Fitting a minibinder to a phasin domain from Arhodomonas aquaeolei

The site on this phasin domain-containing protein is a long, mostly helical surface where hydrophobic side chains lie among acidic and basic ones. A binder has to cover the greasy parts without leaving nearby charges buried and unpaired. All structures and binding effects described here were inferred by computation, and none was measured.

Target sequence: METGPETPSMPRPDWSAMLTPQRELMEAWLGFAEQLTRLHMDTMRRCMELALEETRCMMAVHDERSLQDYWQHQRGFLEELDTTIGQELQGVRSLGERLAREVTHTAPAGEGETRANDAA

Starting binder, 66 residues: SEAIREIRRLAEEVDEEYESIVERFEKLTKDNPFLKAIFKFFKEEILEGLPDFRKFLLSAFLKKSS

Structure prediction before any mutation:
């Protein structure tokens, strides 16, 4: 912003206007990091819940029937892991593609290309 | 012996499903190094750890039965 050549503490440059493309990149990265963090935390929560259930099932094994029940739970456990891993990978892919589009829109933010950066 | 055969049969089915999952996700991630690293984490830290839990449980059950 070029508004402050006469402001009392004016050796400070107007960072807001000169940093707008970098602010948009920062916001894109922070949004990506926040969403990725939520995705990973949800995945870790699901994995922890599965591990606790596995432990509980393991502690319940005391005879042939409960051992067989344990193995039957293993198939469901694999289905839960398949779903969890698939959702994690798909979510990361989607977030990465979104970030790439936002970065490409903003990345050529050279001085002469500020308007083009906003348009792209 | 018959119970052991049934448990082996179940373990074989679980093993086949495990390999199918690994193959599918390896194919889905091979063109993206970031996704490949994430799946490698799941494979090494979670999926490969599961057989260790099952082996430990089976050993504990056999020791209790002996």
């Amino acid at each position: 912003m070029e508004t402050g050549p006469e402001t009392p503490s004016m050796p400070r440059p107007d960072w807001s206007a000169m940093l707008t493309p970098q602010r948009e990149l920062m916001e894109a990265w922070l949004g990506f990091a926040e969403q990725l963090t939520r995705l990973h935390m949800d995945t870790m929560r699901r994995c922890m819940e599965l591990a606790l259930e596995e432990t509980r099932c393991m502690m319940a094994v005391h005879d042939e029937r409960s051992l067989q029940d344990y193995w039957q739970h293993q198939r469901g456990f694999l289905e839960e892991l398949d779903t969890t891993i698939g959702q994690e990978l798909q979510g990361v892919r989607s977030l990465g593609e979104r970030l790439a589009r936002e970065v490409t829109h903003t990345a050529p933010a050279g001085e002469g290309e500020t308007r083009a950066n906003d348009a792209a | 012996s018959e119970a052991i055969r049934e448990i082996r049969r179940l373990a074989e089915e679980v093993d086949e499903e495990y390999e199918s999952i690994v193959e599918r996700f390896e194919k889905l991630t091979k063109d993206n190094p970031f996704l490949k690293a994430i799946f490698k984490f799941f494979k090494e830290e979670i999926l490969e750890g599961l057989p260790d839990f099952r082996k430990f449980l089976l050993s504990a059950f056999l020791k209790k039965s002996s």

The binder had two helices, both of which lay against the target. It served as the first template, meaning the best design so far, from which each mutant was made and against which it was judged.

Introducing A11P/I21L/F25M/L35V was predicted to lower binding sharply. In the template, Ala11 touched the target's Trp71, Ile21 met its Leu78 and Asp82, and Phe25 and Leu35 shared its Leu89. The mutant could not be placed reliably. Proline may have disrupted the first helix, but its effect could not be separated from the rest.

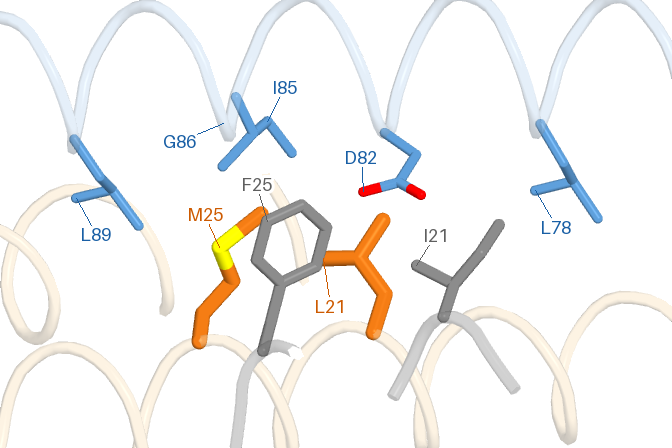
F25M and I21L near target Leu78, Asp82, Ile85 and Leu89, with old side chains in gray, new ones in orange and target residues in blue. Only one of the repeated predictions is pictured each time, with dashes for its possible hydrogen bonds; only those that persist from model to model count as bonds in the text.

As for I21K/F56I, the binder ended up with much worse predicted binding. Phe56 had made no lasting contact with the target. Lysine at 21 might have paired with the target's Asp82, but would also have brought a charge beside its Leu78. No dependable complex emerged to test either idea.

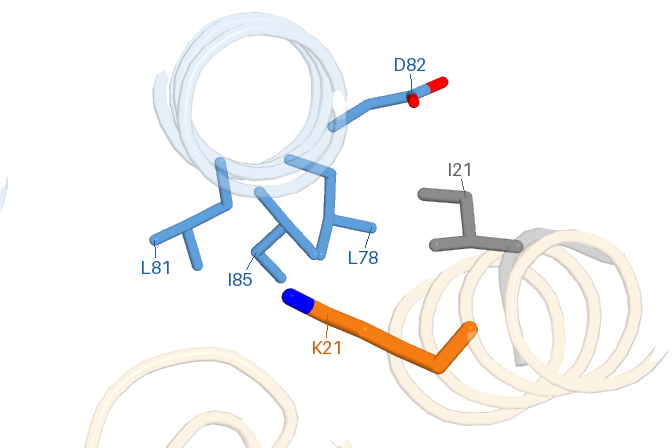
I21K overlaid on the template's pose, near target Leu78, Leu81, Asp82 and Ile85.

Next came L28Y/A60L, with which predicted binding improved. Leu28 had offered only a backbone hydrogen bond to the target's Arg93. Tyr28 kept it, added further hydrogen bonding to Arg93, and rested against that residue and the target's Leu89. A ring with a polar tip plausibly suits a spot where leucine and arginine meet. Position 60 stayed clear of the target, though an indirect contribution was possible. This mutant became the template.

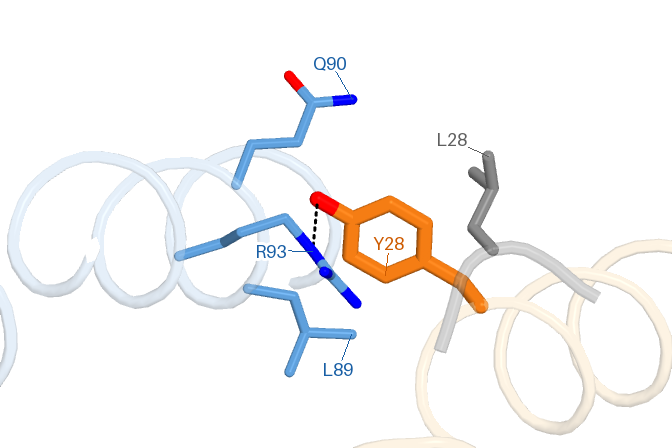
L28Y beside target Leu89, Gln90 and Arg93.

Carrying E45F/G49M, the binder formed a far weaker predicted interaction than the template did. Neither original residue had a persistent target contact, and the mutant's position on the target was uncertain, so the contacts did not explain the loss.

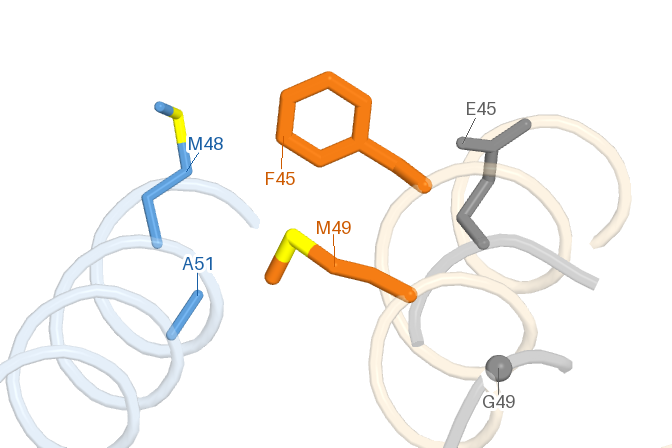
E45F and G49M with target Met48 and Ala51.

According to the prediction, L35W/R54M bound much worse than the template. Leu35 had fitted against the target's Leu89, Val92 and Arg93, while the binder's Arg54 lay along target Tyr70 and Trp71 and hydrogen-bonded to Gln74. The model settled on no clear arrangement. Tryptophan may have been a poor fit, and methionine could not have supplied arginine's hydrogen bond donors.

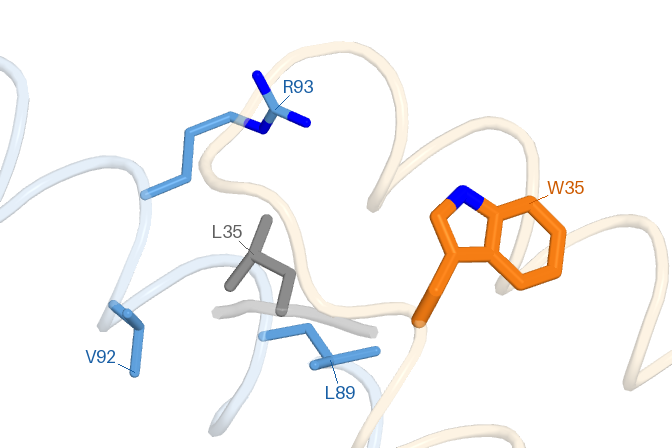
L35W overlaid on the template's pose, near target Leu89, Val92 and Arg93.

The R24H/D31E/F39I/F61K mutant looked like a far worse binder in the model. Arg24 and Asp31 had formed salt bridges with the target's Asp82 and Arg93, respectively. Phe39 had covered target Ile85 and Leu89, and Phe61 the stretch around target Val61 and Leu67. With both ion pairs altered and both rings gone, no trustworthy complex was found and no single cause stood out.

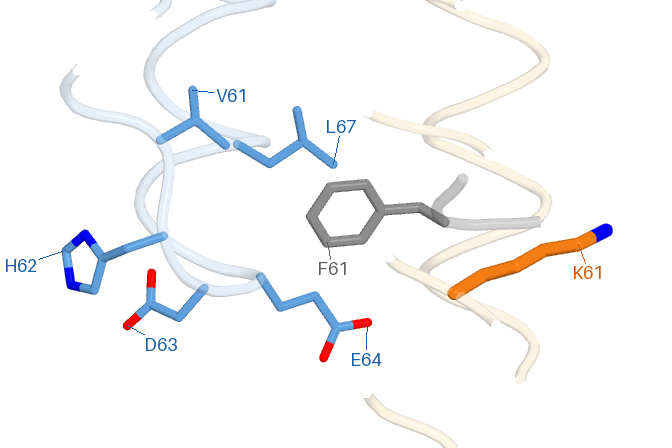
F61K near target Val61, His62, Asp63, Glu64 and Leu67.

Introducing L10W/F25E was expected to lower binding greatly. Leu10 had nestled against the target's Trp71, Gln72 and Arg75, which the bulkier Trp10 only grazed. Phe25 had spanned target Asp82, Ile85, Gly86 and Leu89. Glu25 kept only Leu89 and set a negative charge near Asp82, probably causing repulsion. On the second helix, Phe42 and Leu50 also lost touch with target Cys47 and Glu54, respectively.

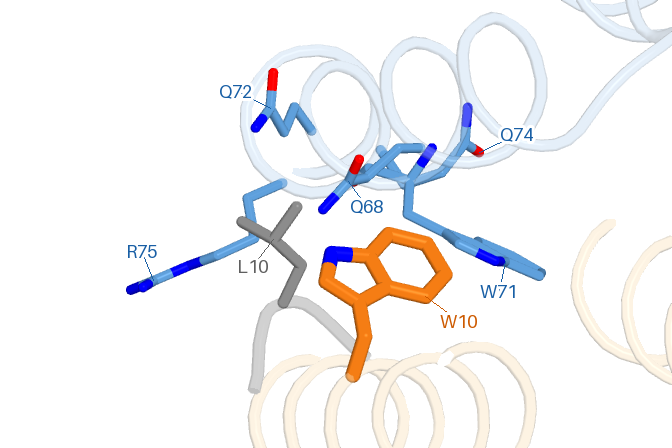
L10W near target Trp71, Gln72 and Arg75.

With I7K/E13W/I21L/L50V, the binder ended up far worse in predicted binding. Ile7 had lain against the target's Leu67, Gln68 and Trp71, Glu13 had paired with its Arg75, and Leu50 had reached its Phe77. The new contacts could not be determined, but putting charge on a hydrophobic patch and removing a salt bridge were both plausible costs.

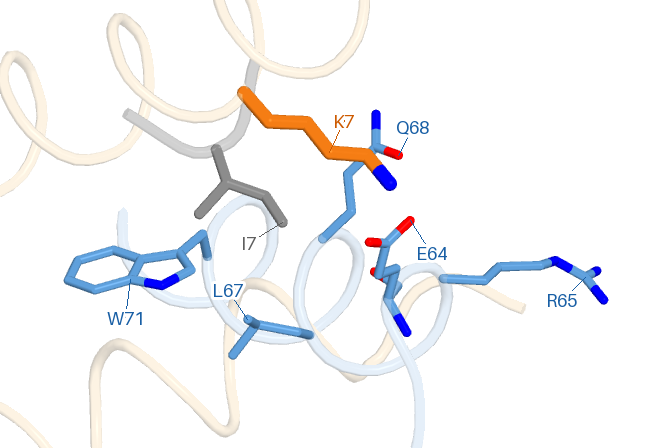
I7K overlaid on the template's pose, near target Leu67, Gln68 and Trp71.

The next set was L10F/A11I/E13D/F25I, and computed binding worsened greatly. Leu10 and Ala11 had both adjoined the target's Trp71, so enlarging them may have crowded its ring. The shorter Asp13 might not have reached target Arg75, and Ile25 lacked the flat face of phenylalanine. Without a credible model of the complex, these remained guesses.

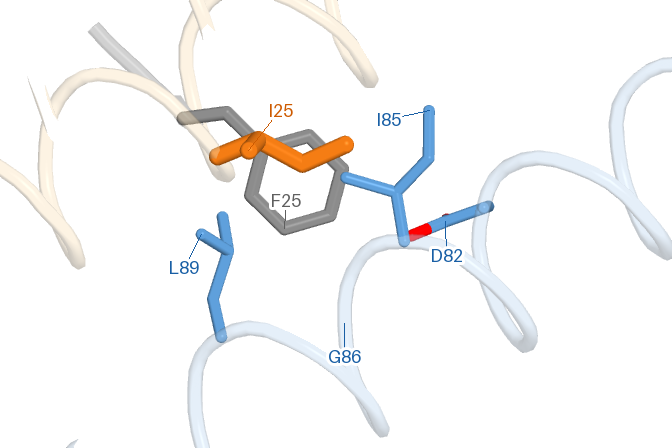
F25I overlaid on the template's pose, near target Asp82, Ile85, Gly86 and Leu89.

Carrying F25D/L35A/F39L/F61P, the binder made a much weaker modelled interaction than the template. Phe25, Leu35 and Phe39 had surrounded the target's Leu89, and all became smaller. Asp25 again threatened to bring an acid near target Asp82, and proline removed the ring that had covered target Leu67. No binding mode was well supported.

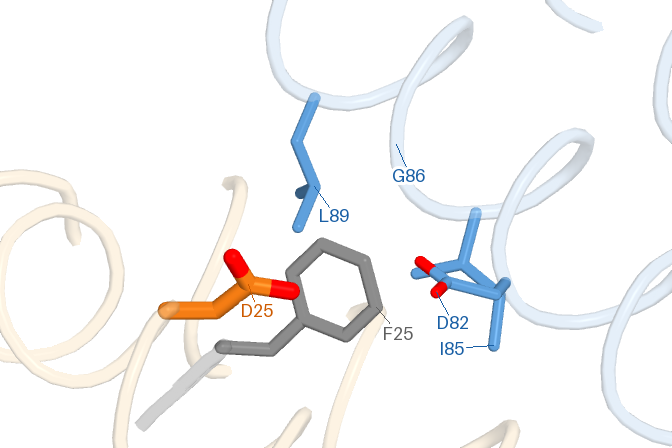
F25D overlaid on the template's pose, near target Asp82, Ile85, Gly86 and Leu89.

According to the prediction, D31K/L35K/F42Y/I46V bound far worse than the template. Lys31 gave up the salt bridge to the target's Arg93, while Lys35 lost target Val92 and placed a positive charge near that same arginine. Tyr28 lost its hold on Arg93 too, suggesting that the lysines had unsettled this end of the interface. Val46 kept target Leu81 but no longer reached Cys47. New hydrogen bonds from Tyr42 to target His40 and Glu88 evidently did not compensate.

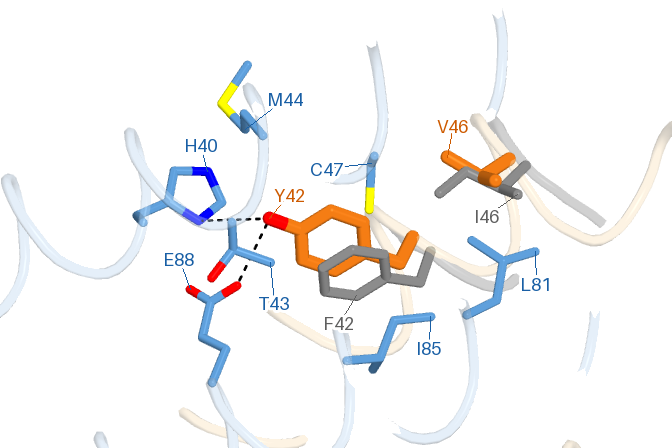
F42Y and I46V near target His40, Cys47, Leu81, Ile85 and Glu88.

The F25H/E45F/P51E/D52K mutant looked like a better binder in the model. His25 retained the phenylalanine's contacts with target Ile85 and Leu89 and added a hydrogen bond to Asp82. An imidazole can be both a flat ring and a donor, which seemed to suit this boundary between acid and hydrophobe. The other replacements made no sustained target contact, although removing Pro51 may have steadied the second helix, so the credit could not be assigned. Phe42 and Ile46 lost contact with target Cys47. The gain also showed that E45F was tolerable in this setting. This mutant became the template.

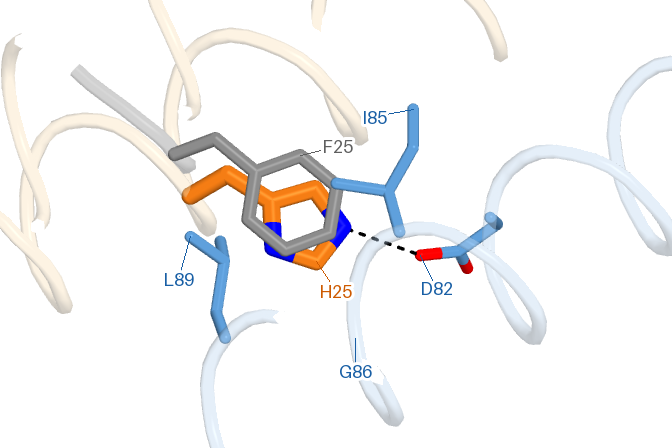
F25H beside target Asp82, Ile85, Gly86 and Leu89.

Introducing A11L/V14L was predicted to lower binding steeply. Ala11 and Val14 had both touched the target's Trp71, and neither leucine did. Leu14 kept target Gln74 and picked up Leu78, while Ile4, Glu6 and Leu50 lost target Glu64, Gln68 and Phe77, respectively. The extra bulk probably shifted the binder away from a close fit around the tryptophan.

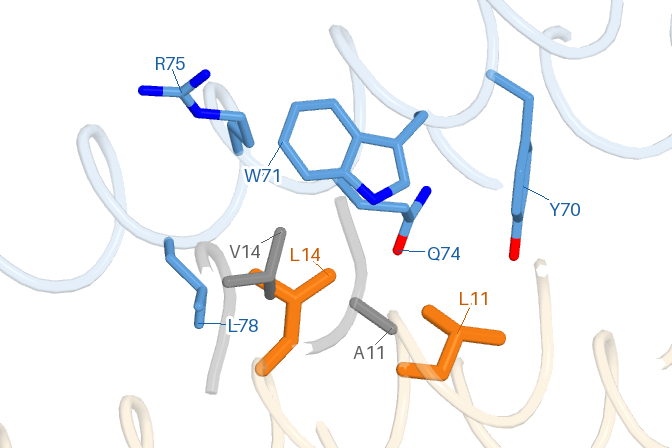
V14L and A11L near target Trp71, Gln74 and Leu78.

As for A11S/I21L/F39P/L50V, predicted binding ended up much worse. Serine put a hydroxyl where Ala11 had met the target's Trp71, and valine shortened the side chain that had reached its Phe77. Proline removed a ring from target Ile85 and Leu89 and probably strained the second helix. The mutant could not be positioned with any certainty.

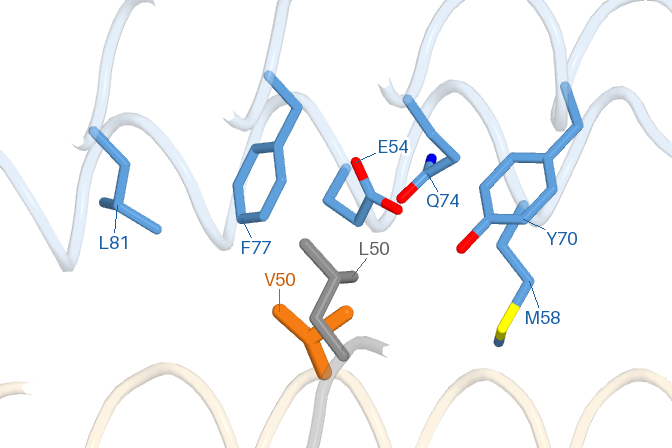
L50V near target Glu54, Phe77 and Leu81.

Then came A11G/Y28I, with which computed binding worsened. Gly11 hardly reached the target's Trp71, having lost alanine's methyl group. Ile28 kept the backbone hydrogen bond to target Arg93 but lost tyrosine's additional hydrogen bonding and its contacts with Leu89, Gln90 and Arg93. This agreed with a useful role for Tyr28, though glycine may have shared the cost.

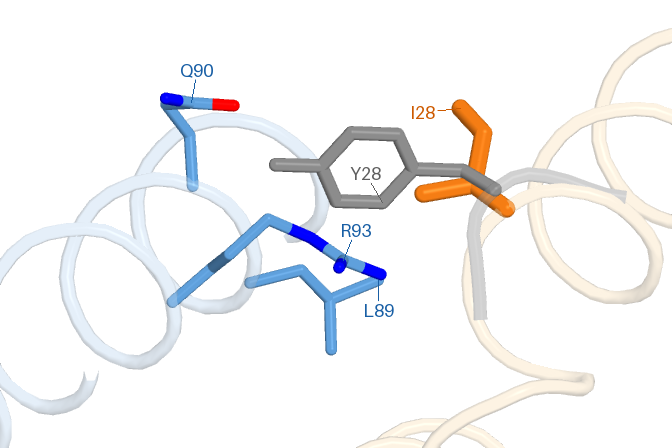
Y28I beside target Leu89, Gln90 and Arg93.

Carrying V14N/F39I/F42Y/L58N, the binder formed a weaker predicted interaction than the template. Asn14 kept valine's partners and added target Leu78, Tyr42 hydrogen-bonded to target Glu88, and Asn58 added a hydrogen bond to target Trp71, which Leu58 had simply touched. Ile39, however, only skimmed target Ile85 and Leu89, and Phe61 lost target Asp63. The new polar bonds apparently did not repay the lost hydrophobic cover.

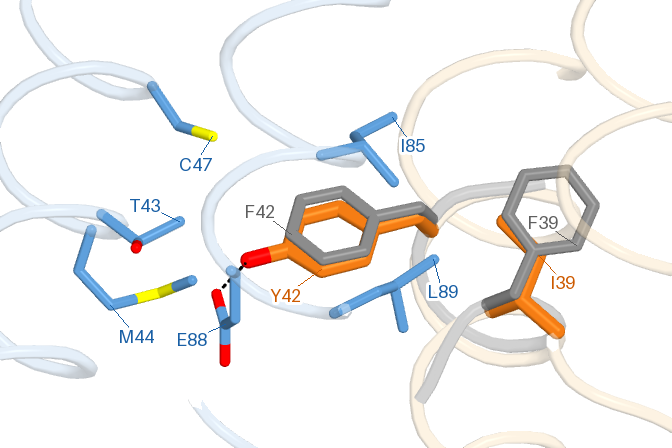
F42Y and F39I near target Thr43, Met44, Ile85, Glu88 and Leu89.

According to the prediction, A11G/F42L bound worse than the template. Gly11 again made scant contact with the target's Trp71. Phe42 had rested on target Ile85 and Glu88, which Leu42 merely brushed. Ile4, Leu50 and Arg54 also let go of target Glu64, Glu54 and Tyr70, respectively. Both smaller residues probably left space unfilled.

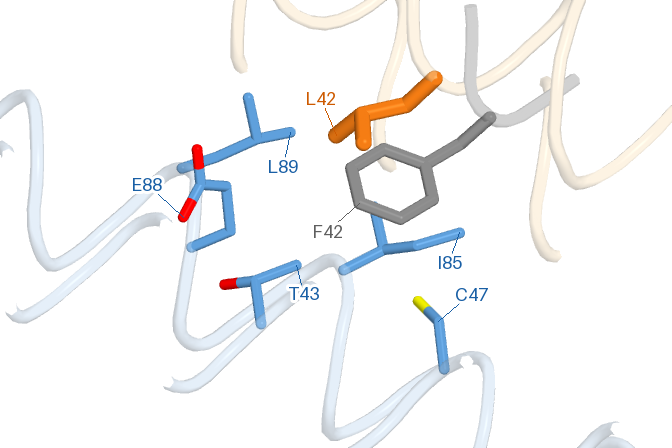
F42L near target Ile85, Glu88 and Leu89.

The I4V/E13R/R24L/F42D mutant looked like a much worse binder in the model. Ile4 had touched the target's Glu64. Arg13 would have faced target Arg75 with a like charge, Leu24 could not pair with target Asp82, and Asp42 would have replaced a ring with an acid beside target Glu88. No reliable complex was obtained, but the electrostatics offered a likely explanation.

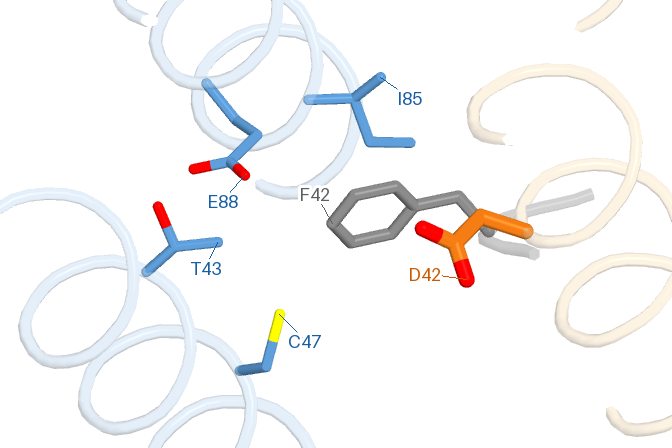
F42D overlaid on the template's pose, near target Ile85 and Glu88.

The best design overall carried L28Y/A60L and F25H/E45F/P51E/D52K. It was predicted to bind far better than the starting binder, and its interface was modelled with confidence.

Final sequence: SEAIREIRRLAEEVDEEYESIVERHEKYTKDNPFLKAIFKFFKEFILEGLEKFRKFLLSLFLKKSS

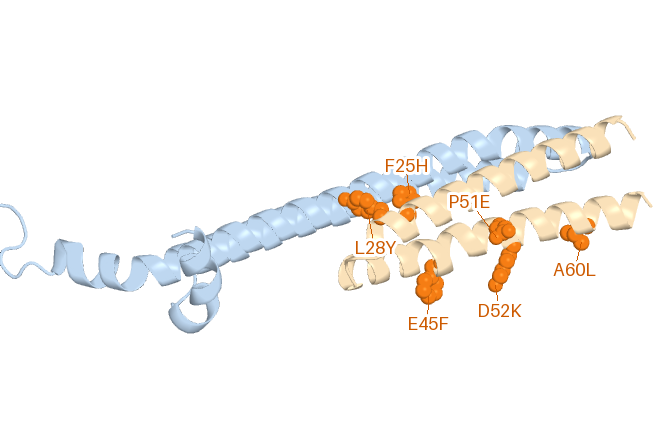
The final complex, with the target in pale blue, the binder in pale orange and side chains that differ from the start as orange spheres.

Because replacements always came in groups, the preference at any one position remained an inference. Around the target's Trp71, the predictions favored a snug aliphatic surface made of binder Ile7, Leu10, Ala11 and Val14, with Arg54 and Leu58 alongside. Every mutant that enlarged or shrank Ala11 fared worse. Over the target's Ile85, Leu89 and Val92, they favored hydrophobic cover from Leu35 and Ile38 and the rings of Phe39 and Phe42. Binder Ile21, Leu50 and Phe61 covered target Leu78, Phe77 and Leu67, respectively.

Where these patches met charged residues, the predictions favored rings that could also hydrogen-bond, namely His25 by target Asp82 and Tyr28 by target Arg93, although tyrosine at 42 appeared only in poorer designs. They also favored keeping the salt bridges from binder Glu13, Arg24 and Asp31 to target Arg75, Asp82 and Arg93, respectively. They disfavored acids at binder positions 25 and 42, lysines near the target's Arg93, new prolines in the helices, and trading hydrophobic contact for extra hydrogen bonds.